The target is the ribosomal silencing factor RsfS.

Target sequence: MLPGILPGGITLQYSGVSVKIETEQKLEIVQRLLVAKKADEIEVIDLRGRTLIADYFVVCSGTSNTHIKAIADGLIAEGKDEGLKKDRVEGYAQACWVLVDYGDVVVHIFAREEREYYDIESLWKATVAKLEIRE

Starting minibinder: MKIKKLKKRLKRVIKIIRFYLRSLLRRAVRRMRKIGNEKERKKIIEKMKKELDVLYKILEYFYEKKIIKKFKKEQ

The two are predicted to dock like this:
Amino acid sequence: MLPGILPGGITLQYSGVSVKIETEQKLEIVQRLLVAKKADEIEVIDLRGRTLIADYFVVCSGTSNTHIKAIADGLIAEGKDEGLKKDRVEGYAQACWVLVDYGDVVVHIFAREEREYYDIESLWKATVAKLEIRE
Amino acid sequence: MKIKKLKKRLKRVIKIIRFYLRSLLRRAVRRMRKIGNEKERKKIIEKMKKELDVLYKILEYFYEKKIIKKFKKEQ
Repeated sequence: MLPGILPGGITLQYSGVSVKIETEQKLEIVQRLLVAKKADEIEVIDLRGRTLIADYFVVCSGTSNTHIKAIADGLIAEGKDEGLKKDRVEGYAQACWVLVDYGDVVVHIFAREEREYYDIESLWKATVAKLEIRE
Repeated sequence: MKIKKLKKRLKRVIKIIRFYLRSLLRRAVRRMRKIGNEKERKKIIEKMKKELDVLYKILEYFYEKKIIKKFKKEQ
């Protein structure tokens, strides 16, 4: 009986490793899971050194409210299995613009009409390009 | 655009700005807690003030985007 298979605590030996996921690894996991959930037009916005809000935004689309919820559900559940720690979720009930917050990485799951209307890619690329964080 | 749909979209913008504000404040507080230097804490506060202005500009951007009628009127 291996120490890694403890009663009620199979993850105890691995929890420290999975808790300390680097931002870039977090980004890789998010992108892979979004692809697996058939999210459309996955775009990464690099915010490093420009804002305190996040290091990356990941923007994608779903084809229906049901699909958007399925993307969010899959990301959250399977991300947890890979060691992602979700801080919060916004907009799940309406399922037209869902945010899943992993701290350094924030995922935006849009209905296509809302993505085109809000156009946060242009907003953040244009606005944040004028910001610098000293140090 | 119907008033009902516009009202929904404005509520989403407000919620999204609150989402960004929470992220800003939490990450700034965490950074300040790690710093024992008052000068460096003041720098983070000044950065937060600039970032709040960015959030205000984001709100203005959404306001301008929603006034497509104003943009089209200029054309």

All structures and binding effects described here, however plausible, were computed rather than measured.

### Mutant 1: R27E

R27E, in the binder's first helix, left predicted affinity about the same. Arg27 had formed salt bridges with the target's Asp55 and Asp104, hydrogen-bonded to the Leu52 backbone and rested against Ile53. Glutamate only leaned on target Leu52. Meanwhile, binder Arg12 gained contact with the target's Trp97 and Tyr118, which may have offset the loss, although binder Arg26 also came near the like charge of target Arg88. The replacement was not kept.

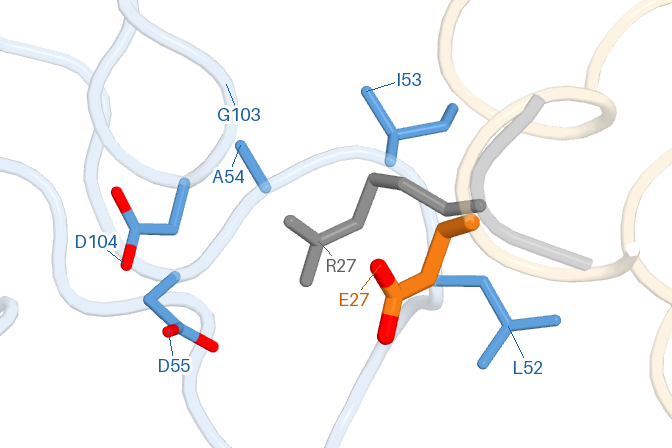
R27E, with the old side chain in gray, the new one in orange and target residues, including Leu52, Ile53, Asp55 and Asp104, in blue. Dashes in these pictures mark polar contacts in a single prediction; the text counts only contacts that most of the models share.

### Mutant 2: S23E

S23E was predicted to be very harmful. Ser23, on the first helix, had only grazed the target's Ile53, Arg88 and Asp101. The mutant could not be placed reliably on the target, so any explanation is tentative, but a longer, negative side chain may have been crowded here or repelled by Asp101. The starting sequence remained the best design so far.

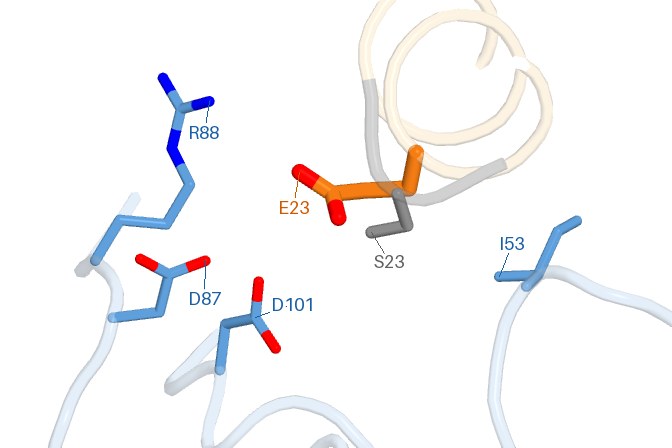
S23E beside the target's Ile53, Asp87, Arg88 and Asp101.

### Mutant 3: K8F

Predicted affinity increased with K8F. Lys8, early in the first helix, had no lasting contact with the target, whereas phenylalanine lay against the target's Gln94 and Cys96. Binder Lys15 also picked up contact with target Glu90. The ring probably helped by covering surface that the flexible, charged lysine had left exposed. This mutant became the best design so far.

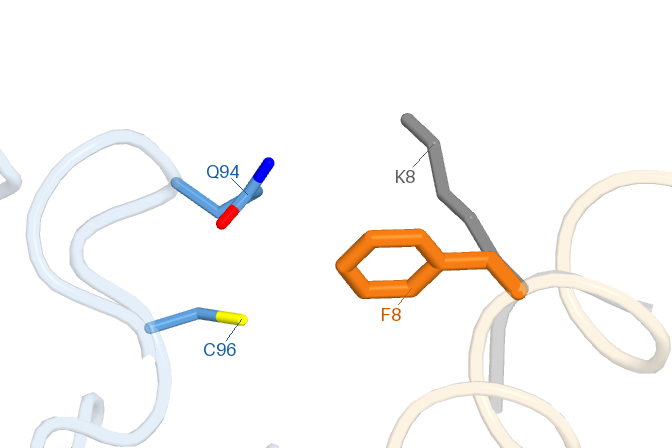
K8F with the target's Gln94 and Cys96.

### Mutant 4: R12Q

Adding R12Q to the K8F design decreased predicted affinity. Arg12 had made a salt bridge with the target's Glu90 and a hydrogen bond to the Trp97 backbone. Glutamine touched Trp97 but made neither bond, presumably because it is shorter and uncharged. Further along the first helix, binder Ile16 lost contact with target Leu99, binder Phe19 with target Glu90, and binder Ser23 lost a hydrogen bond to target Arg88. Arg12 stayed.

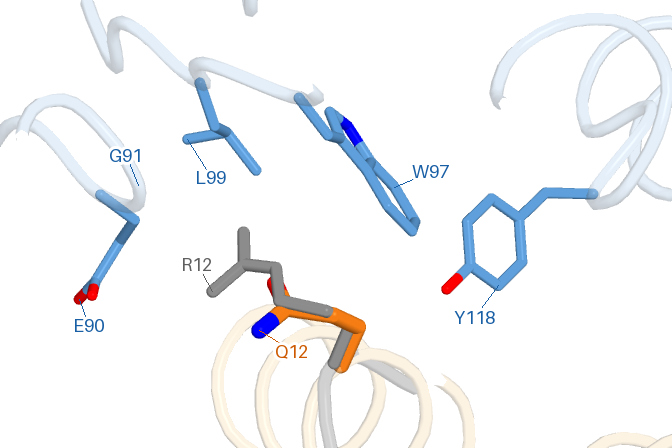
R12Q near the target's Glu90, Trp97, Leu99 and Tyr118.

### Mutant 5: Y20L

Y20L was predicted to be harmless, but brought no gain. Tyr20, midway along the first helix, had nestled among the target's Ile53, Phe57, His108 and Trp124, with a hydrogen bond to Trp124. Leucine gave up that bond and the His108 contact, and binder Ser23 no longer touched target Ile53. Leucine still met Ile53, Phe57 and Trp124, which suggests that covering this hydrophobic patch mattered more than the hydroxyl. Tyr20 was retained.

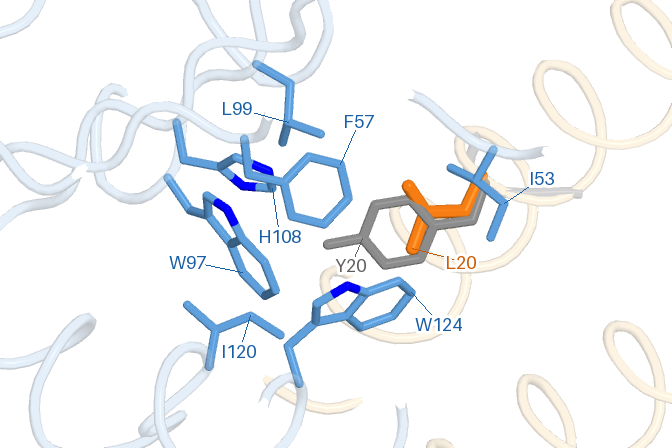
Y20L among target residues including Ile53, Phe57, His108 and Trp124.

### Mutant 6: R9H

With R9H, predicted affinity decreased. From the first helix, Arg9 had paired with the target's Glu113 and Glu114, lain along Tyr117 and Tyr118, and made a backbone hydrogen bond to Tyr118. Histidine touched Tyr117 and hydrogen-bonded to Tyr118, but this shorter, mostly neutral residue formed no salt bridges, a likely cause of the decline. Binder Lys5 also lost its pairing with target Glu113, while binder Arg12 lost its salt bridge and Lys15 its contact with target Glu90. The mutant was dropped.

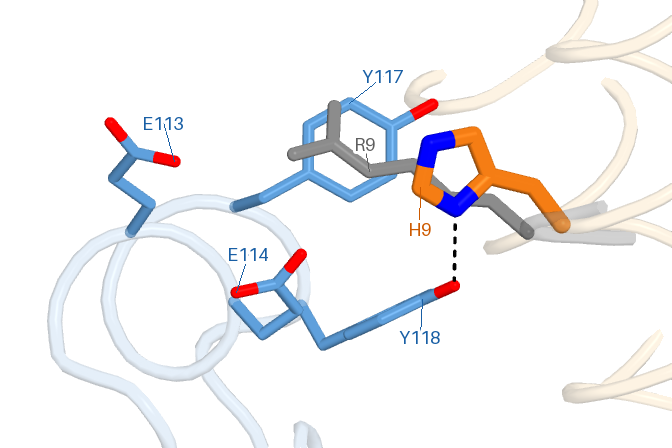
R9H with the target's Glu113, Glu114, Tyr117 and Tyr118.

### Mutant 7: K50R

K50R, in the second helix, made no real difference to predicted affinity. Neither lysine nor arginine engaged the target consistently, and the charge was unchanged. Binder Arg27 lost a hydrogen bond to the backbone of target Ile53, at no evident cost. The K8F design remained the best design so far.

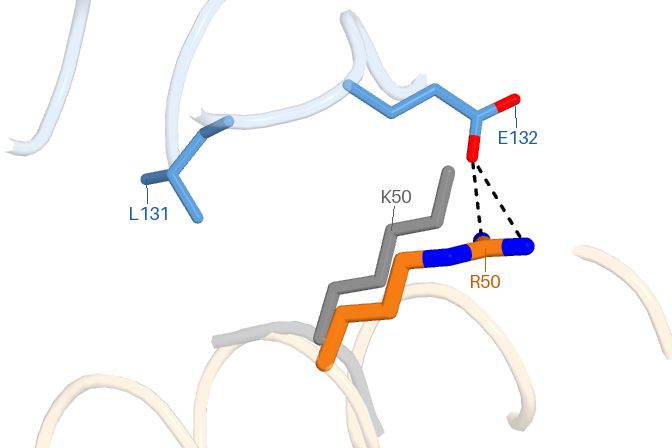
K50R shown with the target's Leu131 and Glu132.

### Mutant 8: I16V

I16V produced a large increase in predicted affinity. Isoleucine and valine both sat against the target's Trp97 and Leu99, so the contacts do not explain the gain. Valine is also hydrophobic and beta-branched but has one carbon fewer, and it may simply have let the first helix fit more comfortably. K8F/I16V became the best design so far.

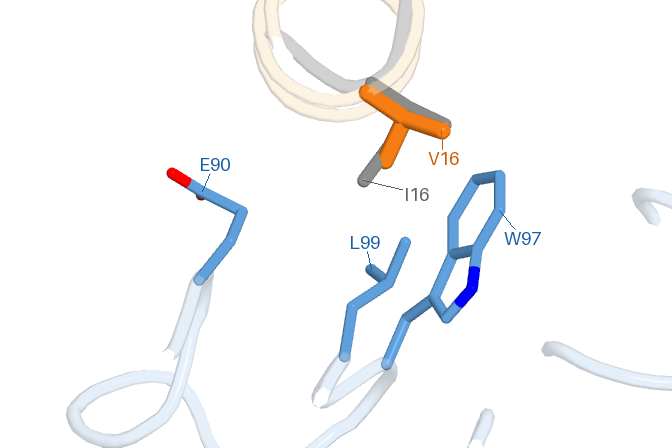
I16V next to the target's Glu90, Trp97 and Leu99.

### Mutant 9: R12Q with Val16

R12Q, now made in K8F/I16V, was again predicted to be harmful. The salt bridge to target Glu90 and the hydrogen bond to the Trp97 backbone disappeared, and glutamine merely brushed the target's Cys96, Trp97 and Tyr118. Binder Tyr61 gained contact with target Leu123, but binder Leu24 and Arg27 lost interactions with target Ile53, as did binder Glu51 with target Leu131. The arginine's own bonds were lost in both backgrounds, making them the likeliest explanation. Arg12 was kept.

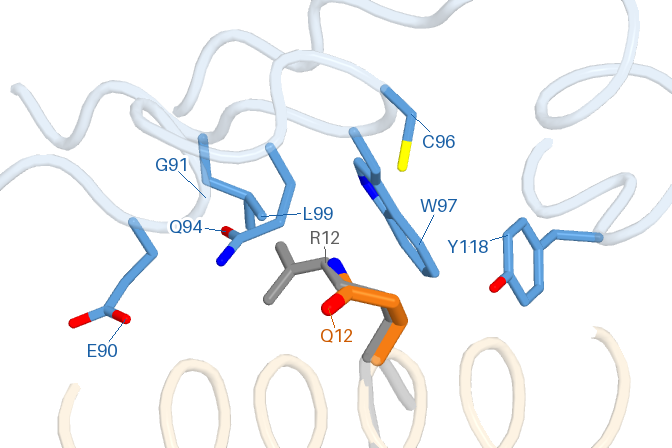
R12Q with target residues including Glu90, Cys96, Trp97 and Tyr118.

### Mutant 10: E51D

Predicted affinity held steady with E51D, in the second helix. Like glutamate, aspartate touched the target's Thr51 and hydrogen-bonded to it and to the Leu52 backbone, but it no longer packed against Leu52 or Leu131. Binder Val54 and Leu55 gained contact with the target's Trp124 and Ile53, respectively. Binder Ser23 lost contact with target Ile53, and binder Lys47 its hydrogen bond to the backbone of target Arg50. The preserved polar bonds may have sufficed, or the shifts may have cancelled out. E51D was not carried forward.

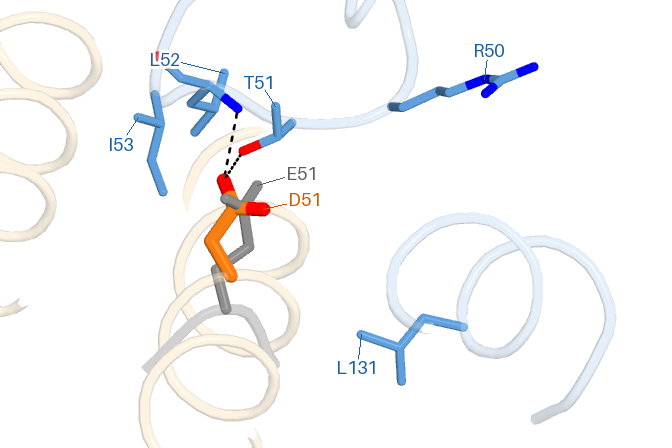
E51D alongside the target's Arg50, Thr51, Leu52, Ile53 and Leu131.

### Mutant 11: V54L

The second-helix replacement V54L was predicted to be neutral. Valine had rested on the target's Thr127 and Leu131, while leucine met Trp124 instead, apparently an even trade of nonpolar contact. Binder Arg26 also lost its salt bridge to target Asp87. Val54 stayed.

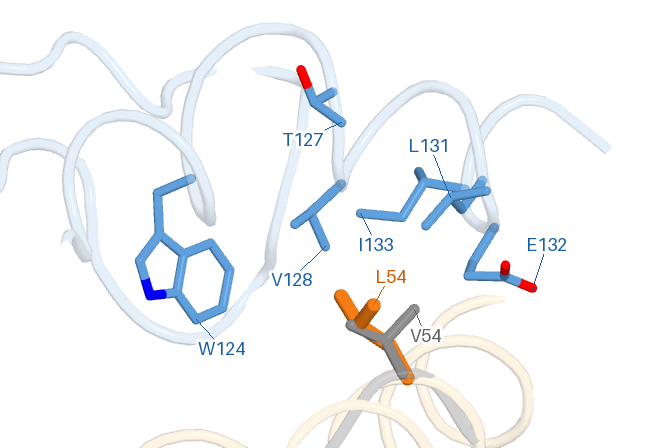
V54L near target residues including Trp124, Thr127 and Leu131.

### Mutant 12: F19Q

F19Q sharply decreased predicted affinity. Phe19, on the first helix, had spread across the target's strand residues Arg88, Glu90, Leu99, Asp101 and Val106, with a backbone hydrogen bond to Arg88. No trustworthy bound arrangement emerged for the mutant. A flexible amide probably could not replace a flat ring that covered both hydrophobic residues and the carbon stems of charged ones. The replacement was discarded.

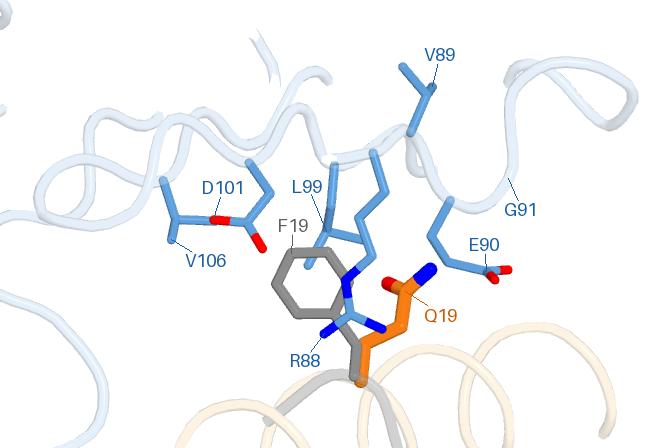
F19Q, laid onto the earlier design's pose, with target residues including Arg88, Glu90, Leu99, Asp101 and Val106.

### Mutant 13: F62D

F62D, late in the second helix, was predicted to be strongly harmful. Phe62 had pressed against the target's Tyr118 and Leu123, whereas aspartate found no stable partner, plausibly because a carboxylate prefers water to such a surface. The first helix suffered too: binder Arg9 lost its backbone hydrogen bond to target Tyr118, Arg12 its salt bridge to target Glu90, and Val16 its contact with target Leu99. Phe62, which may help seat the whole binder, was retained.

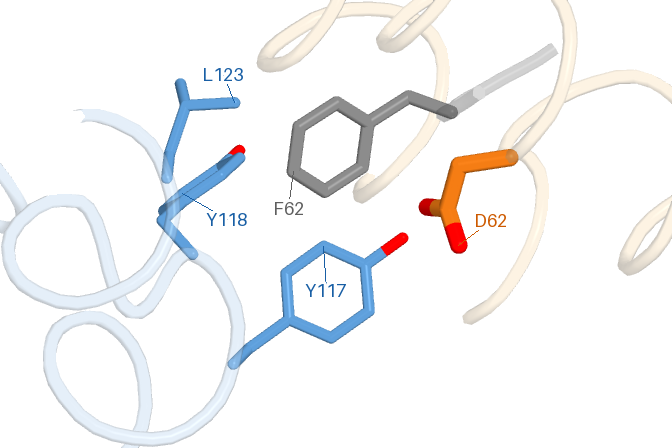
F62D with the target's Tyr117, Tyr118 and Leu123.

### Mutant 14: K5M

K5M left predicted affinity essentially unchanged. Lys5, near the start of the first helix, had formed a salt bridge with target Glu113, and methionine made no persistent contact. That bridge seemed dispensable, perhaps because binder Arg9 engaged the same glutamate. K8F/I16V remained the best design so far.

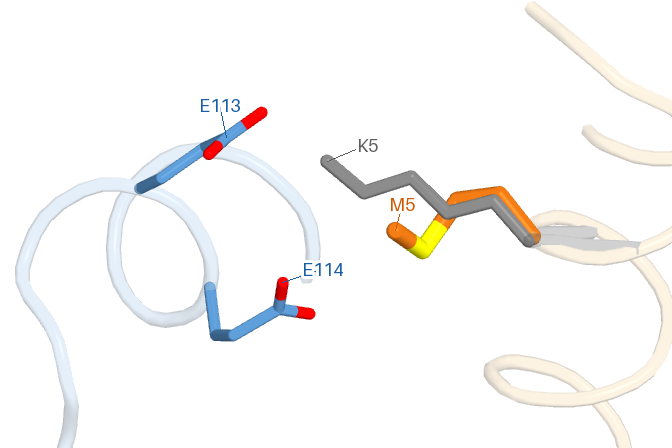
K5M shown with the target's Glu113 and Glu114.

### Mutant 15: R9N

A large decrease in predicted affinity followed R9N. Asparagine made only glancing contact with target Tyr118, giving up the arginine's salt bridges to Glu113 and Glu114 and its close fit along Tyr117 and Tyr118. Binder Lys5 lost its bridge to target Glu113, and binder Phe8 came away from target Gln94 and Cys96. Histidine had cost less in the earlier background, possibly because it still engaged the tyrosines. Arg9 stayed.

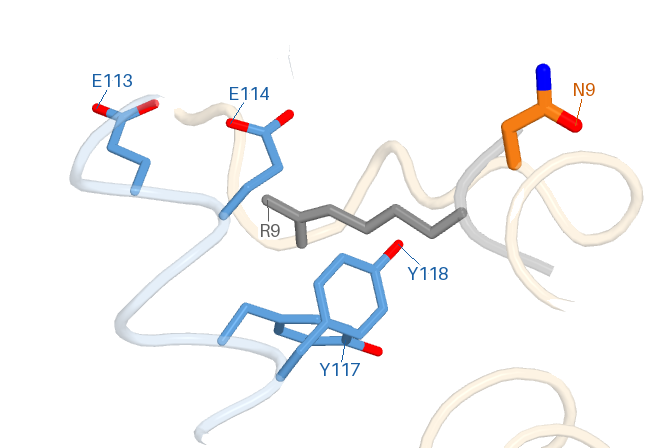
R9N beside the target's Glu113, Glu114, Tyr117 and Tyr118.

### Mutant 16: F19N

F19N was predicted to be severely harmful and was not kept. As with glutamine, the binder's position on the target became too uncertain to assign new contacts. The result with both amides suggests that the target surface around Leu99 and Val106 needed broad nonpolar cover.

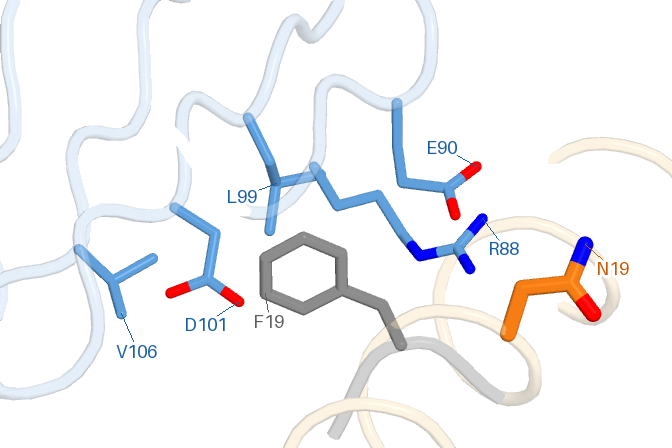
F19N with the target's Arg88, Glu90, Leu99, Asp101 and Val106.

### What the predictions favor

The best design overall was K8F/I16V, with a confidently modelled interface and much higher predicted affinity than the start.

Final sequence: MKIKKLKFRLKRVIKVIRFYLRSLLRRAVRRMRKIGNEKERKKIIEKMKKELDVLYKILEYFYEKKIIKKFKKEQ

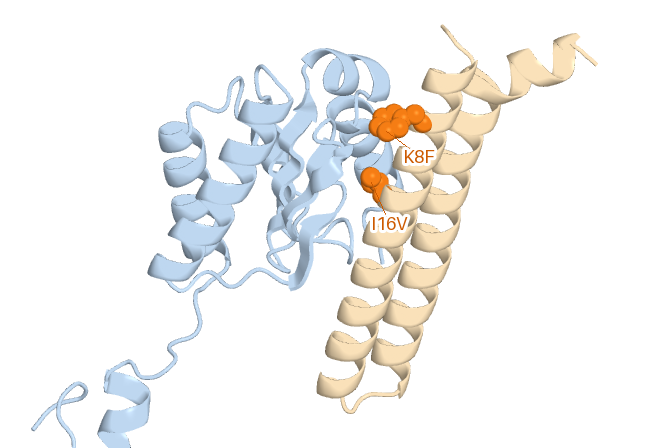
The final complex, with the target in pale blue, the binder in pale orange and the K8F/I16V side chains as orange spheres.

Against RsfS, the predictions favor arginine at binder position 9, reaching the target's Glu113 and Glu114, and at position 12, reaching Glu90 and the Trp97 backbone. They also favor nonpolar cover: Phe19 across the target's strands, Phe62 on its Tyr118 and Leu123, Phe8 on its Gln94 and Cys96, and valine rather than isoleucine at 16, against its Trp97 and Leu99.

Binder position 20 accepted tyrosine or leucine, and positions 5, 27, 50, 51 and 54 each tolerated the one replacement tried, so not every modelled salt bridge was essential. The changes to avoid, by these predictions, are shorter, largely uncharged residues at 9 or 12, amides at 19, aspartate at 62, and glutamate in place of the small Ser23.